Designing a nanobody against a Flavobacteriaceae thioredoxin family protein

The nanobody covers a patch of this thioredoxin family protein where the C-terminal helix, the tail beyond it and a nearby strand come together. The surface mixes greasy and aromatic side chains with charged groups and exposed backbone.

Target sequence: MTPKIIQTEEEYKEVIENNDSVLIYFGTQSCGVSESMEEKVYGLIEEKFPKIKFFYVNINFSPKITATYNAFSEPTVLVYFSGKEYVRKSRHFGLFELENAIERIYNIFY

Starting nanobody: QVQLVESGGGLVQVGGSLRLSCVVSGSIDTIGALGWYRQAPGKRREMVADIKYRGNTNYAGSVKGRFTISRDNAKKTSYLQMNNVKPEDTGVYYCRLLLLDDYWGQGTQVTVSS

Here is the predicted structure of the unmutated complex.
């Protein structure tokens, strides 16, 4: 898994405007942690929602992005369709809960 | 505050053409599926066509090849082009937006006469 990393607000805006659908994962990346929520979310997207582009924001390295998008809780997952936020899950959410929320929008968008 | 407003209904001769429009207004994104349904007197409302935001379409078998659904996302509008209309196409046509909730228009009458 090699997620693309967003570091600046300009990059963030460009990513959500230039892609039909995007998932942004906010976390404090821990290299080598198997079965992390980040890995599970990436696997879900790869398997069921392949048209969604996956990006990562490190909360500690990009505090301006975190503040601008109100993503203070770790982890936070934001999903955009056509440049607008439609799914937001933070802290304690199940993978099934996330899957259901994404699937509802994905299936009427695509 | 969300409204779906249909227009373009009316009287059309068998074999003729008619174009229906549905404009979505209010504080809502229209990334959902837009659809057209119809109801003839004494019958259930039935799906005619729908179109997803990215353009994938579905049609009822009875209208396939004769009707074309399209959408203009910038104008929050869907269109139903009805060609080669038949008497069985007579009914009230309703616009639908399926997003997180269902939204319906009030309907526009289409009457096919010989």
């Amino acid at each position: 898994m090699t997620p693309k990393i967003i570091q600046t607000e300009e990059e963030y805006k460009e990513v959500i405007e230039n892609n039909d659908s995007v998932l942004i994962y906010f976390g404090t990346q821990s290299c080598g942690v198997s079965e992390s929520m980040e890995e599970k979310v990436y696997g879900l997207i790869e398997e069921k929602f392949p048209k969604i582009k996956f990006f990562y924001v490190n909360i500690n390295f990009s505090p301006k992005i975190t503040a601008t998008y109100n993503a203070f809780s770790e982890p936070t997952v934001l999903v955009y369709f056509s440049g607008k936020e439609y799914v937001r899950k933070s802290r304690h959410f199940g993978l099934f809960e996330l899957e259901n929320a994404i699937e509802r929008i994905y299936n009427i968008f695509y | 505050q969300v409204q779906l407003v249909e227009s373009g209904g009316g009287l059309v001769q068998v074999g003729g053409s008619l174009r229906l429009s549905c404009v979505v207004s209010g504080s809502i994104d229209t990334i959902g599926a837009l659809g057209w349904y119809r109801q003839a007197p004494g019958k259930r409302r039935e799906m005619v066509a729908d179109i997803k935001y990215r353009g994938n379409t579905n049609y009822a078998g009875s209208v396939k090849g004769r009707f074309t659904i399209s959408r203009d996302n910038a104008k929050k509008t869907s269109y139903l082009q009805m060609n080669n209309v038949k008497p069985e196409d007579t009914g009230v046509y309703y616009c639908r937006l399926l997003l997180l909730d269902d939204y319906w228009g009030q309907g526009t009458q289409v009457t096919v006469s010989s």

Every structure and every change in binding described here is computed, not measured. Residues are numbered sequentially along each chain, without an antibody numbering scheme.

At the start, the binder's CDR1 loop lies by target Lys84 and Tyr86 on the strand. CDR2 meets the end of the helix and tail, from Asn107 to Tyr110, along with target loop residues Asp20 and Ser82. CDR3 touches Arg104 and Ile105 on the helix. All edits are to the binder, and each mutant is made from and compared with the current lead, initially the starting design.

1. Is predicted binding diminished in the mutant with A33L and K52S? No, it is enhanced. In CDR1, Ala33 only grazes target Ile108, whereas leucine rests against it. In CDR2, Lys52 hydrogen bonds to the backbone of target Asn107; the shorter serine bonds to that of Phe109 instead and stays against Tyr110. Binder Thr30 and Arg54 gain hydrogen bonds, while Asp29 and Ile31 lose hold of target Tyr86. Better cover of greasy Ile108 may help, but neither edit can be credited alone. Both are carried forward.

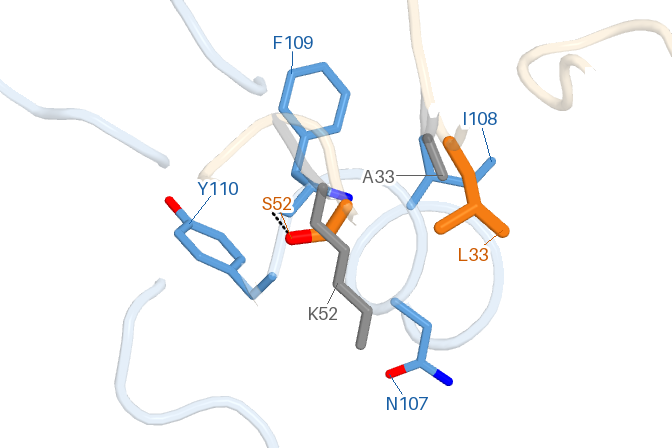
K52S and A33L beside target Asn107, Ile108, Phe109 and Tyr110, with old side chains in gray, new ones in orange and target residues in blue. These views use one predicted model apiece and draw its polar contacts as dashes; the text follows the consensus of the predictions, so the two can differ.

2. Where does L98W stand relative to the current lead in predicted binding? Behind it. Leu98 in CDR3 sits against target Ile108, but tryptophan only brushes Ile108 and Arg104. Binder Ile31 gains packing and Asp29 a hydrogen bond, while Thr30, Ser52 and Arg54 each lose a hydrogen bond. The broad, rigid ring probably fits less well and shifts the neighboring loops.

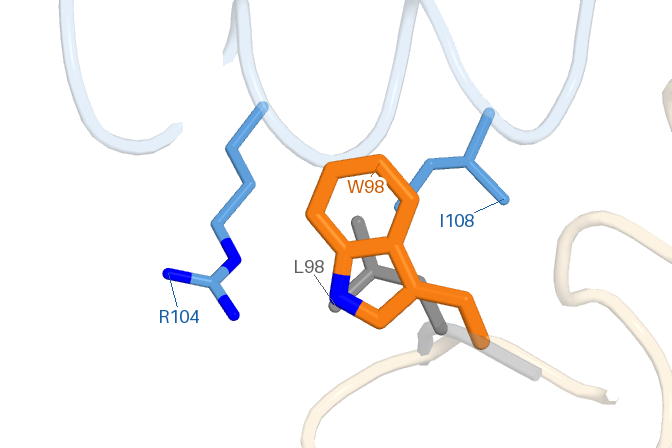
L98W with target Arg104 and Ile108.

3. What is the expected effect of S52V with Y53T on binding? Essentially none. Valine gives up serine's hydrogen bond but lies against target Ile108, Phe109 and Tyr110. Next door in CDR2, threonine keeps tyrosine's contact with target Phe109 and its backbone bond to Ile108, and adds another bond to that backbone. Binder Thr30 loses its bond to target Lys84. Gains and losses seem to cancel, and the current lead stays.

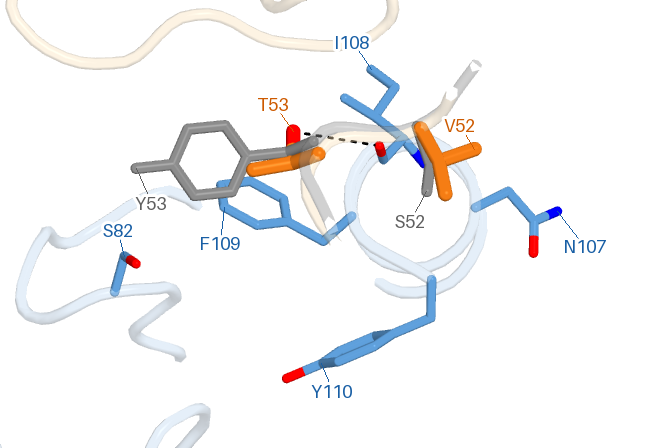
S52V and Y53T with target Ser82 and Asn107 through Tyr110.

4. Is binding predicted to be enhanced by Y53K? No, it is greatly diminished. Tyr53 leans on target Phe109 and pairs its backbone with Ile108. With lysine, no reliable bound arrangement emerges, so there are no new contacts to inspect. A flexible, charged side chain is plausibly a poor neighbor for this nonpolar end of the helix.

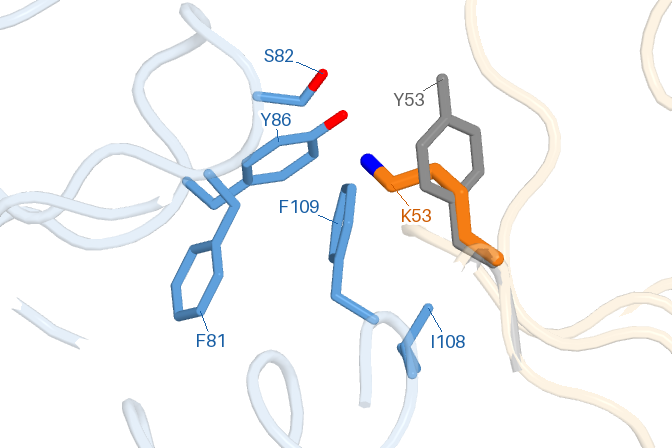
Y53K laid onto the earlier design's pose, with target Ser82, Tyr86, Ile108 and Phe109.

5. Does T30V with G32R cost anything in predicted binding? Yes, a great deal, and the binder's placement becomes uncertain. In CDR1, Thr30 hydrogen bonds to target Lys84 and touches Phe109, while Gly32 skims Ile108. Valine lacks the hydroxyl for that bond, and arginine puts bulk and charge where there was no side chain. Either could be responsible.

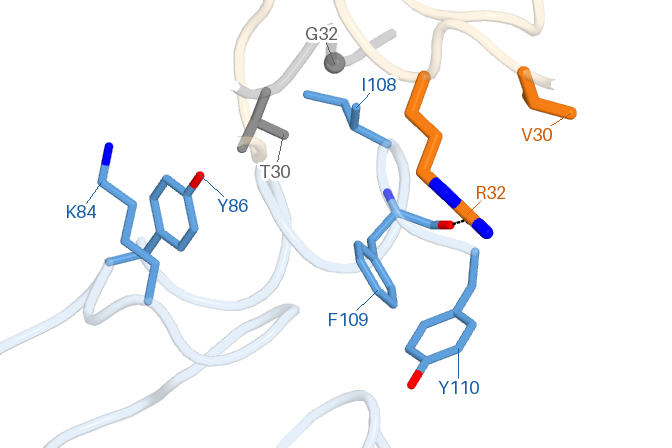
G32R and T30V near target Lys84, Tyr86, Ile108 and Phe109.

6. Is modelled binding diminished by D29Q with L100Y? Yes, it is. Asp29 in CDR1 forms a salt bridge with target Lys84, while neutral glutamine finds no lasting partner. In CDR3, Tyr100 retains leucine's contacts with target Tyr86 and Arg104 and adds hydrogen bonds to the backbone of Glu85 and Tyr86. These apparently fail to repay the lost charge pair and the loss of binder Ser52's hydrogen bond.

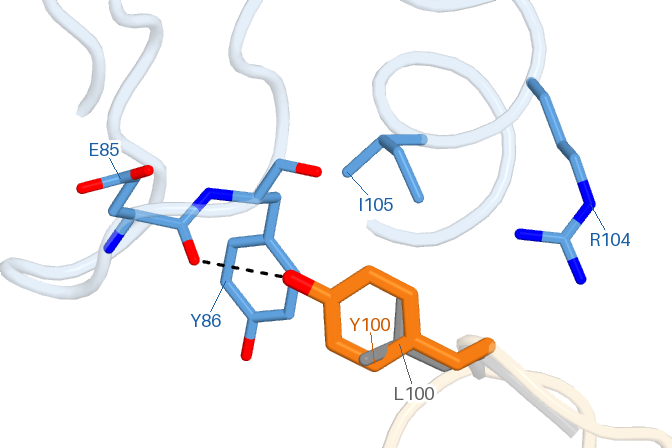
L100Y with target Glu85, Tyr86, Arg104 and Ile105.

7. Where do the predictions place R54V with N56I? Behind the current lead. Valine keeps the backbone bond and packing that Arg54 has at the target's tail, but loses the salt bridge to Asp20 and the hydrogen bond to Ser82. Also in CDR2, isoleucine trades Asn56's bond to the backbone of target Tyr110 for simple packing. Binder Tyr53 picks up target Ser82, yet the two greasy replacements seem to surrender more than they add.

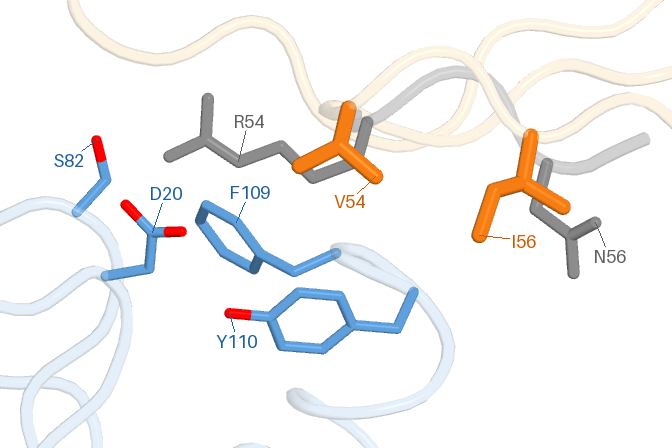
R54V and N56I with target Asp20, Ser82, Phe109 and Tyr110.

8. What are T30L and S52A together expected to do to binding? They should diminish it. Leu30 makes no persistent contact, whereas threonine reaches target Lys84 and Phe109. Ala52 still touches target Tyr110 but cannot make serine's bond to the Phe109 backbone. Other contacts shift in both directions. Removing two bonded hydroxyls is a likely cause, though their shares are unknown.

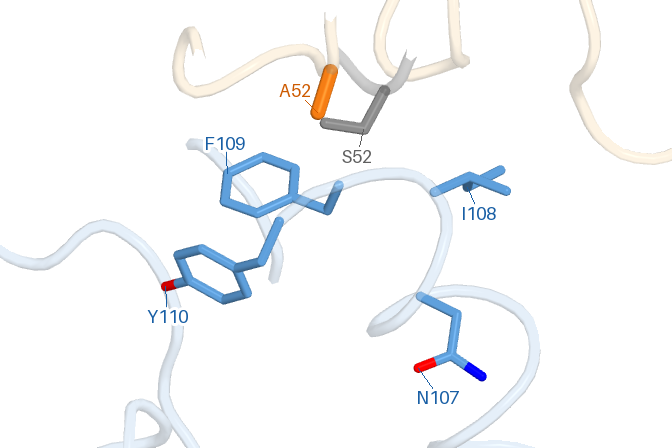
S52A beside target Asn107 through Tyr110.

9. Does S52N enhance predicted binding? No, it diminishes it sharply. Ser52 bonds to the backbone of target Phe109 and sits against Tyr110, but the asparagine mutant has no dependable docking position. Since lysine and valine both allow a bound structure, size alone is an unlikely explanation. The amide's particular shape and bonding needs may suit the spot poorly.

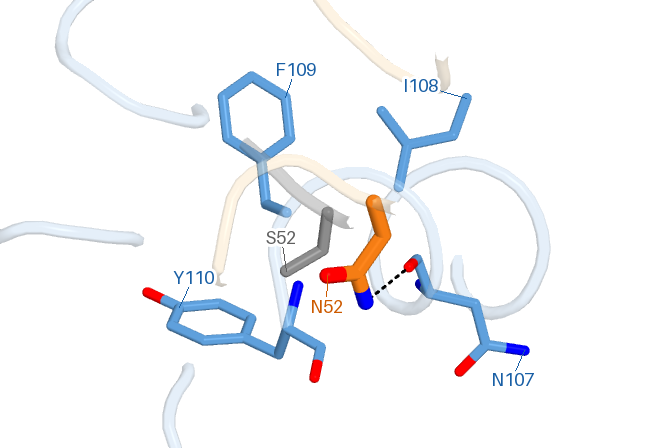
S52N beside target Asn107 through Tyr110.

10. Is there a predicted binding cost to D29F with R54Y? Yes, a large one, and the model cannot settle on a complex. The edits remove both the salt bridge from Asp29 to target Lys84 and that from Arg54 to target Asp20. Losing two charge pairs at once may be too much, but this mutant cannot separate their effects.

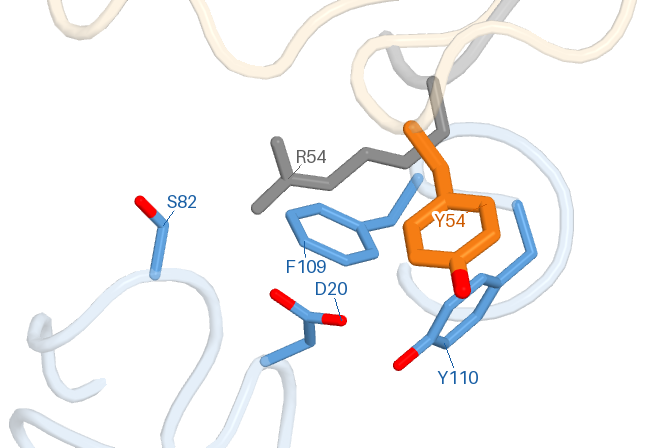
R54Y with target Asp20, Ser82, Phe109 and Tyr110.

11. Is computed binding diminished by G32I with L33V? Yes, severely, leaving no trustworthy view of the interface. Gly32 and Leu33 both face target Ile108, the first only just reaching it. Isoleucine may crowd the loop or restrict a backbone that needs glycine's freedom, while the shorter valine may fall short of Ile108.

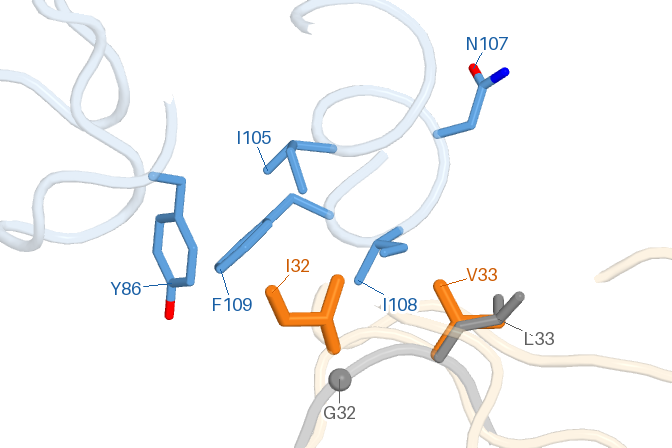
L33V and G32I laid onto the earlier design's pose, with target Tyr86, Ile105, Ile108 and Phe109.

12. How does R54Y with L99Y compare with the current lead in predicted binding? It comes out ahead. Tyr54 gives up arginine's salt bridge and its bond to target Ser82, but lies against Asp20, Phe109 and Tyr110 with the backbone bond intact. Binder Tyr53 takes over Ser82. In CDR3, Tyr99 keeps leucine's packing on target Tyr86 and adds a hydrogen bond to it. Rings appear to suit these aromatic surroundings, which casts suspicion on D29F in mutant 10. Both edits are carried forward.

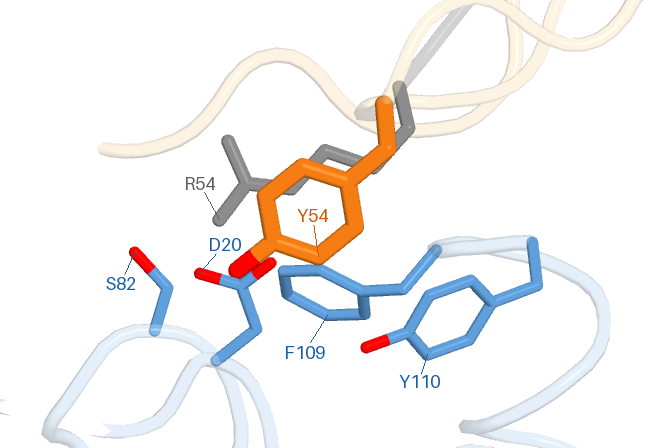
R54Y alongside target Asp20, Ser82, Phe109 and Tyr110.

13. What effect on binding is expected from Y54K with L100P? A steep decline, with no credible bound structure. Lysine removes the ring lying against target Phe109 and Tyr110. Leu100 hydrogen bonds through its backbone to target Arg104, and proline, which is rigid and has no backbone NH, could disturb that arrangement. The damage cannot be assigned to one edit.

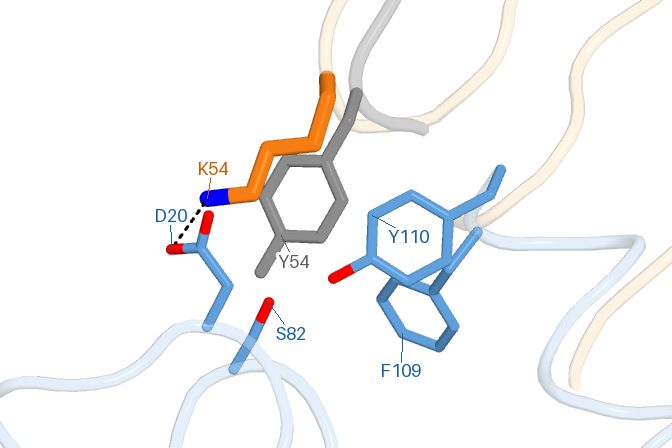
Y54K with target Asp20, Ser82, Phe109 and Tyr110.

14. Is modelled binding enhanced by G32T with S52T? No, it is much diminished. The edited sites themselves do not explain this: Thr32 still grazes target Ile108, and Thr52 keeps serine's contacts. Elsewhere, binder Thr30 and Ile31 gain contacts, while Tyr53 lets go of target Ser82 and Tyr99 loses its bond to target Tyr86. The added bulk may nudge the binder out of its preferred position.

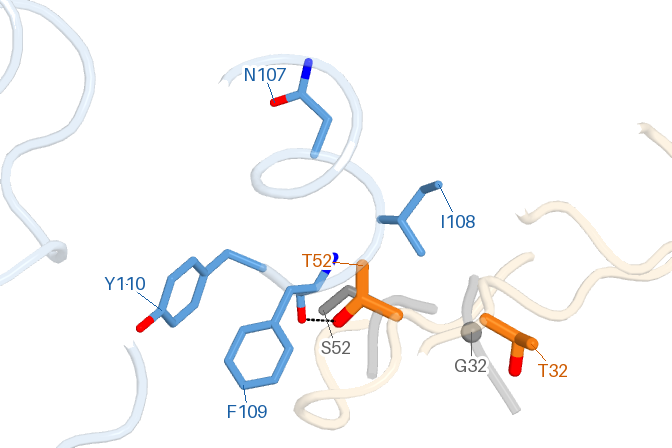
S52T and G32T beside target Asn107 through Tyr110.

15. Does Y54F cost anything in predicted binding? No, it brings a gain. Phenylalanine keeps all of tyrosine's contacts with target Asp20, Phe109 and Tyr110, and binder Asn56 now nestles against Tyr110 too. The tyrosine hydroxyl has no evident bonding partner, so removing it may spare the cost of taking a polar group out of water. This edit is carried forward.

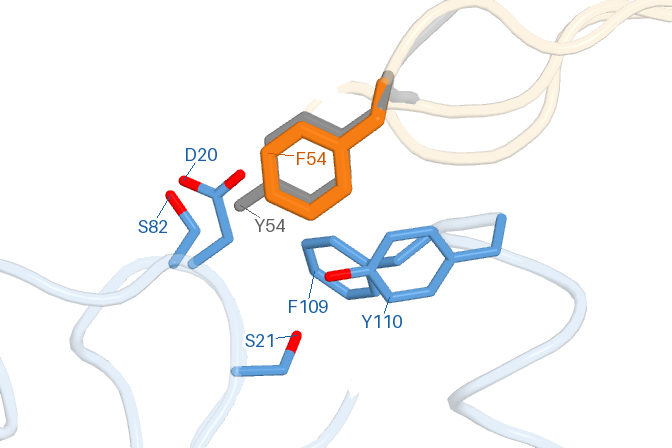
Y54F with target Asp20, Ser21, Ser82, Phe109 and Tyr110.

16. Is predicted binding diminished by S52G with F54R? Yes, heavily, and the mutant cannot be placed with confidence. Glycine removes the side chain that bonds to target Phe109 and touches Tyr110, while arginine replaces the ring covering those same residues. Both changes probably loosen CDR2's grip on the tail.

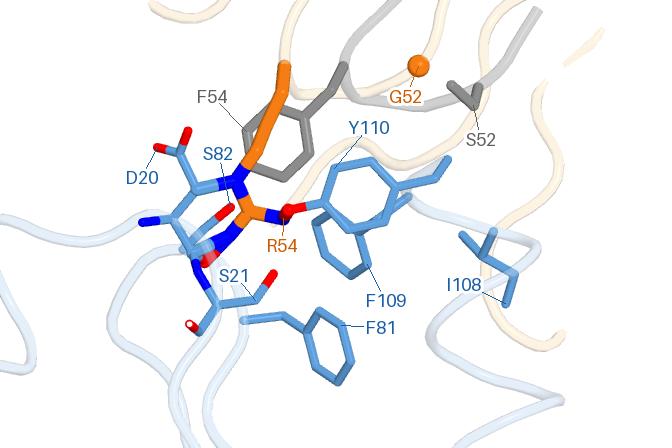
F54R and S52G with target Asp20, Ser82, Ile108, Phe109 and Tyr110.

17. Where does F54R alone stand in predicted binding? Far behind the current lead. Arginine restores the salt bridge to target Asp20 and the hydrogen bond to Ser82, but no longer packs against Phe109, and binder Asn56 loses its packing with target Tyr110. This single edit suggests that a ring is worth more here than a charge pair, which at a protein surface must compete with water.

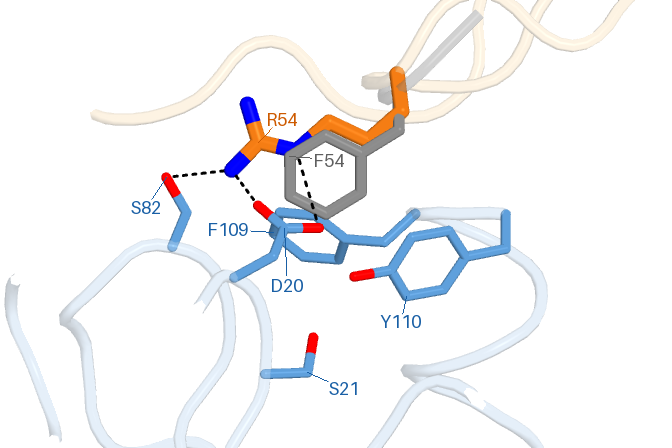
F54R with target Asp20, Ser21, Ser82, Phe109 and Tyr110.

18. What is the expected effect of Y53S on binding? It should diminish it. Serine keeps the backbone bond to target Ile108 and some contact with Phe109, but loses tyrosine's hydrogen bond and packing at Ser82. Binder Phe54 now touches that serine, while Asn56 loses packing against target Tyr110. Tyrosine's reach probably helps, although the even result with threonine in mutant 3 suggests it can be compensated for.

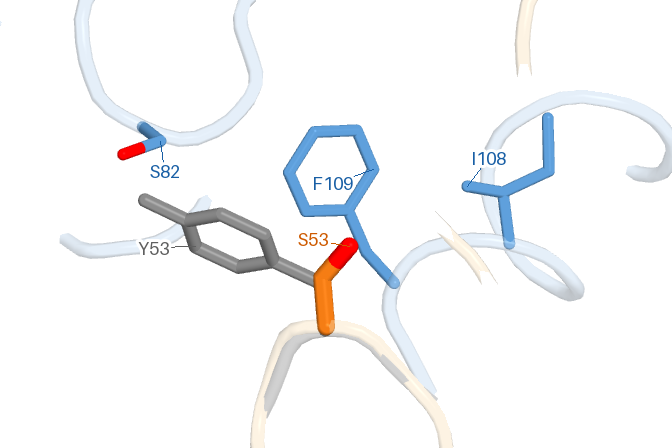
Y53S with target Ser82, Ile108 and Phe109.

19. Is predicted binding enhanced by Y53W with Y99H? No, it falls a long way, and no convincing complex forms in the model. The two tyrosines pack against and hydrogen bond to target Ser82 and Tyr86, respectively. Tryptophan is bulkier and histidine shorter, and neither has the hydroxyl, so either might disrupt the fit.

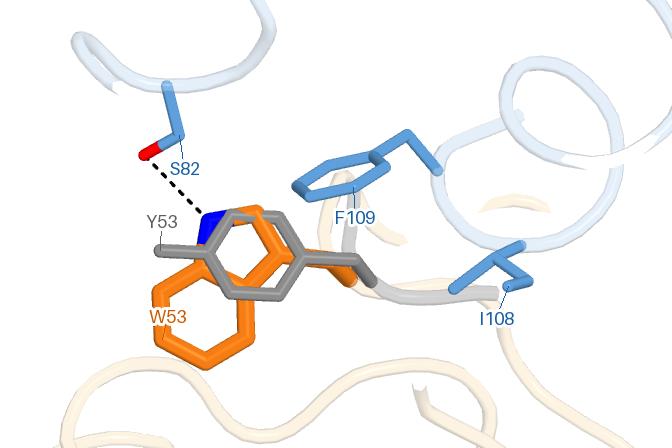
Y53W with target Ser82, Ile108 and Phe109.

The best design overall is mutant 15, which differs from the start by A33L, K52S, R54F and L99Y. It has a confidently modelled interface and is predicted to bind far better than the starting nanobody.

Final nanobody: QVQLVESGGGLVQVGGSLRLSCVVSGSIDTIGLLGWYRQAPGKRREMVADISYFGNTNYAGSVKGRFTISRDNAKKTSYLQMNNVKPEDTGVYYCRLLYLDDYWGQGTQVTVSS

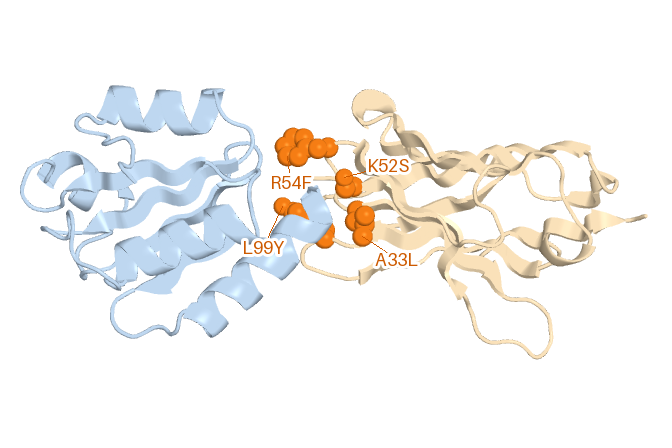
The whole final complex, with the target in pale blue, the binder in pale orange and the side chains that differ from the start as orange spheres.

What does this target want from a binder? The predictions favor a CDR2 that grips the end of the helix and the tail through both backbone hydrogen bonds and packing. Binder position 54 does best with phenylalanine against target Phe109 and Tyr110, ahead of tyrosine and well ahead of arginine. Position 53 favors tyrosine reaching target Ser82, and position 52 a serine bonding to the Phe109 backbone, though valine at 52 with threonine at 53 does about as well in an earlier lead. Asn56 adds a bond to the target's terminal backbone.

Around this core, the predictions favor binder Leu33 and Leu98 near target Ile108, Tyr99 against target Tyr86, Leu100 with its backbone bonded to target Arg104, and acidic Asp29 opposite target Lys84. They disfavor asparagine at 52, lysine or serine at 53 and tryptophan at 98. Every mutant replacing Asp29, Thr30 or Gly32 also falls behind, though always with a second edit present, so keeping those three is a precaution rather than an established requirement.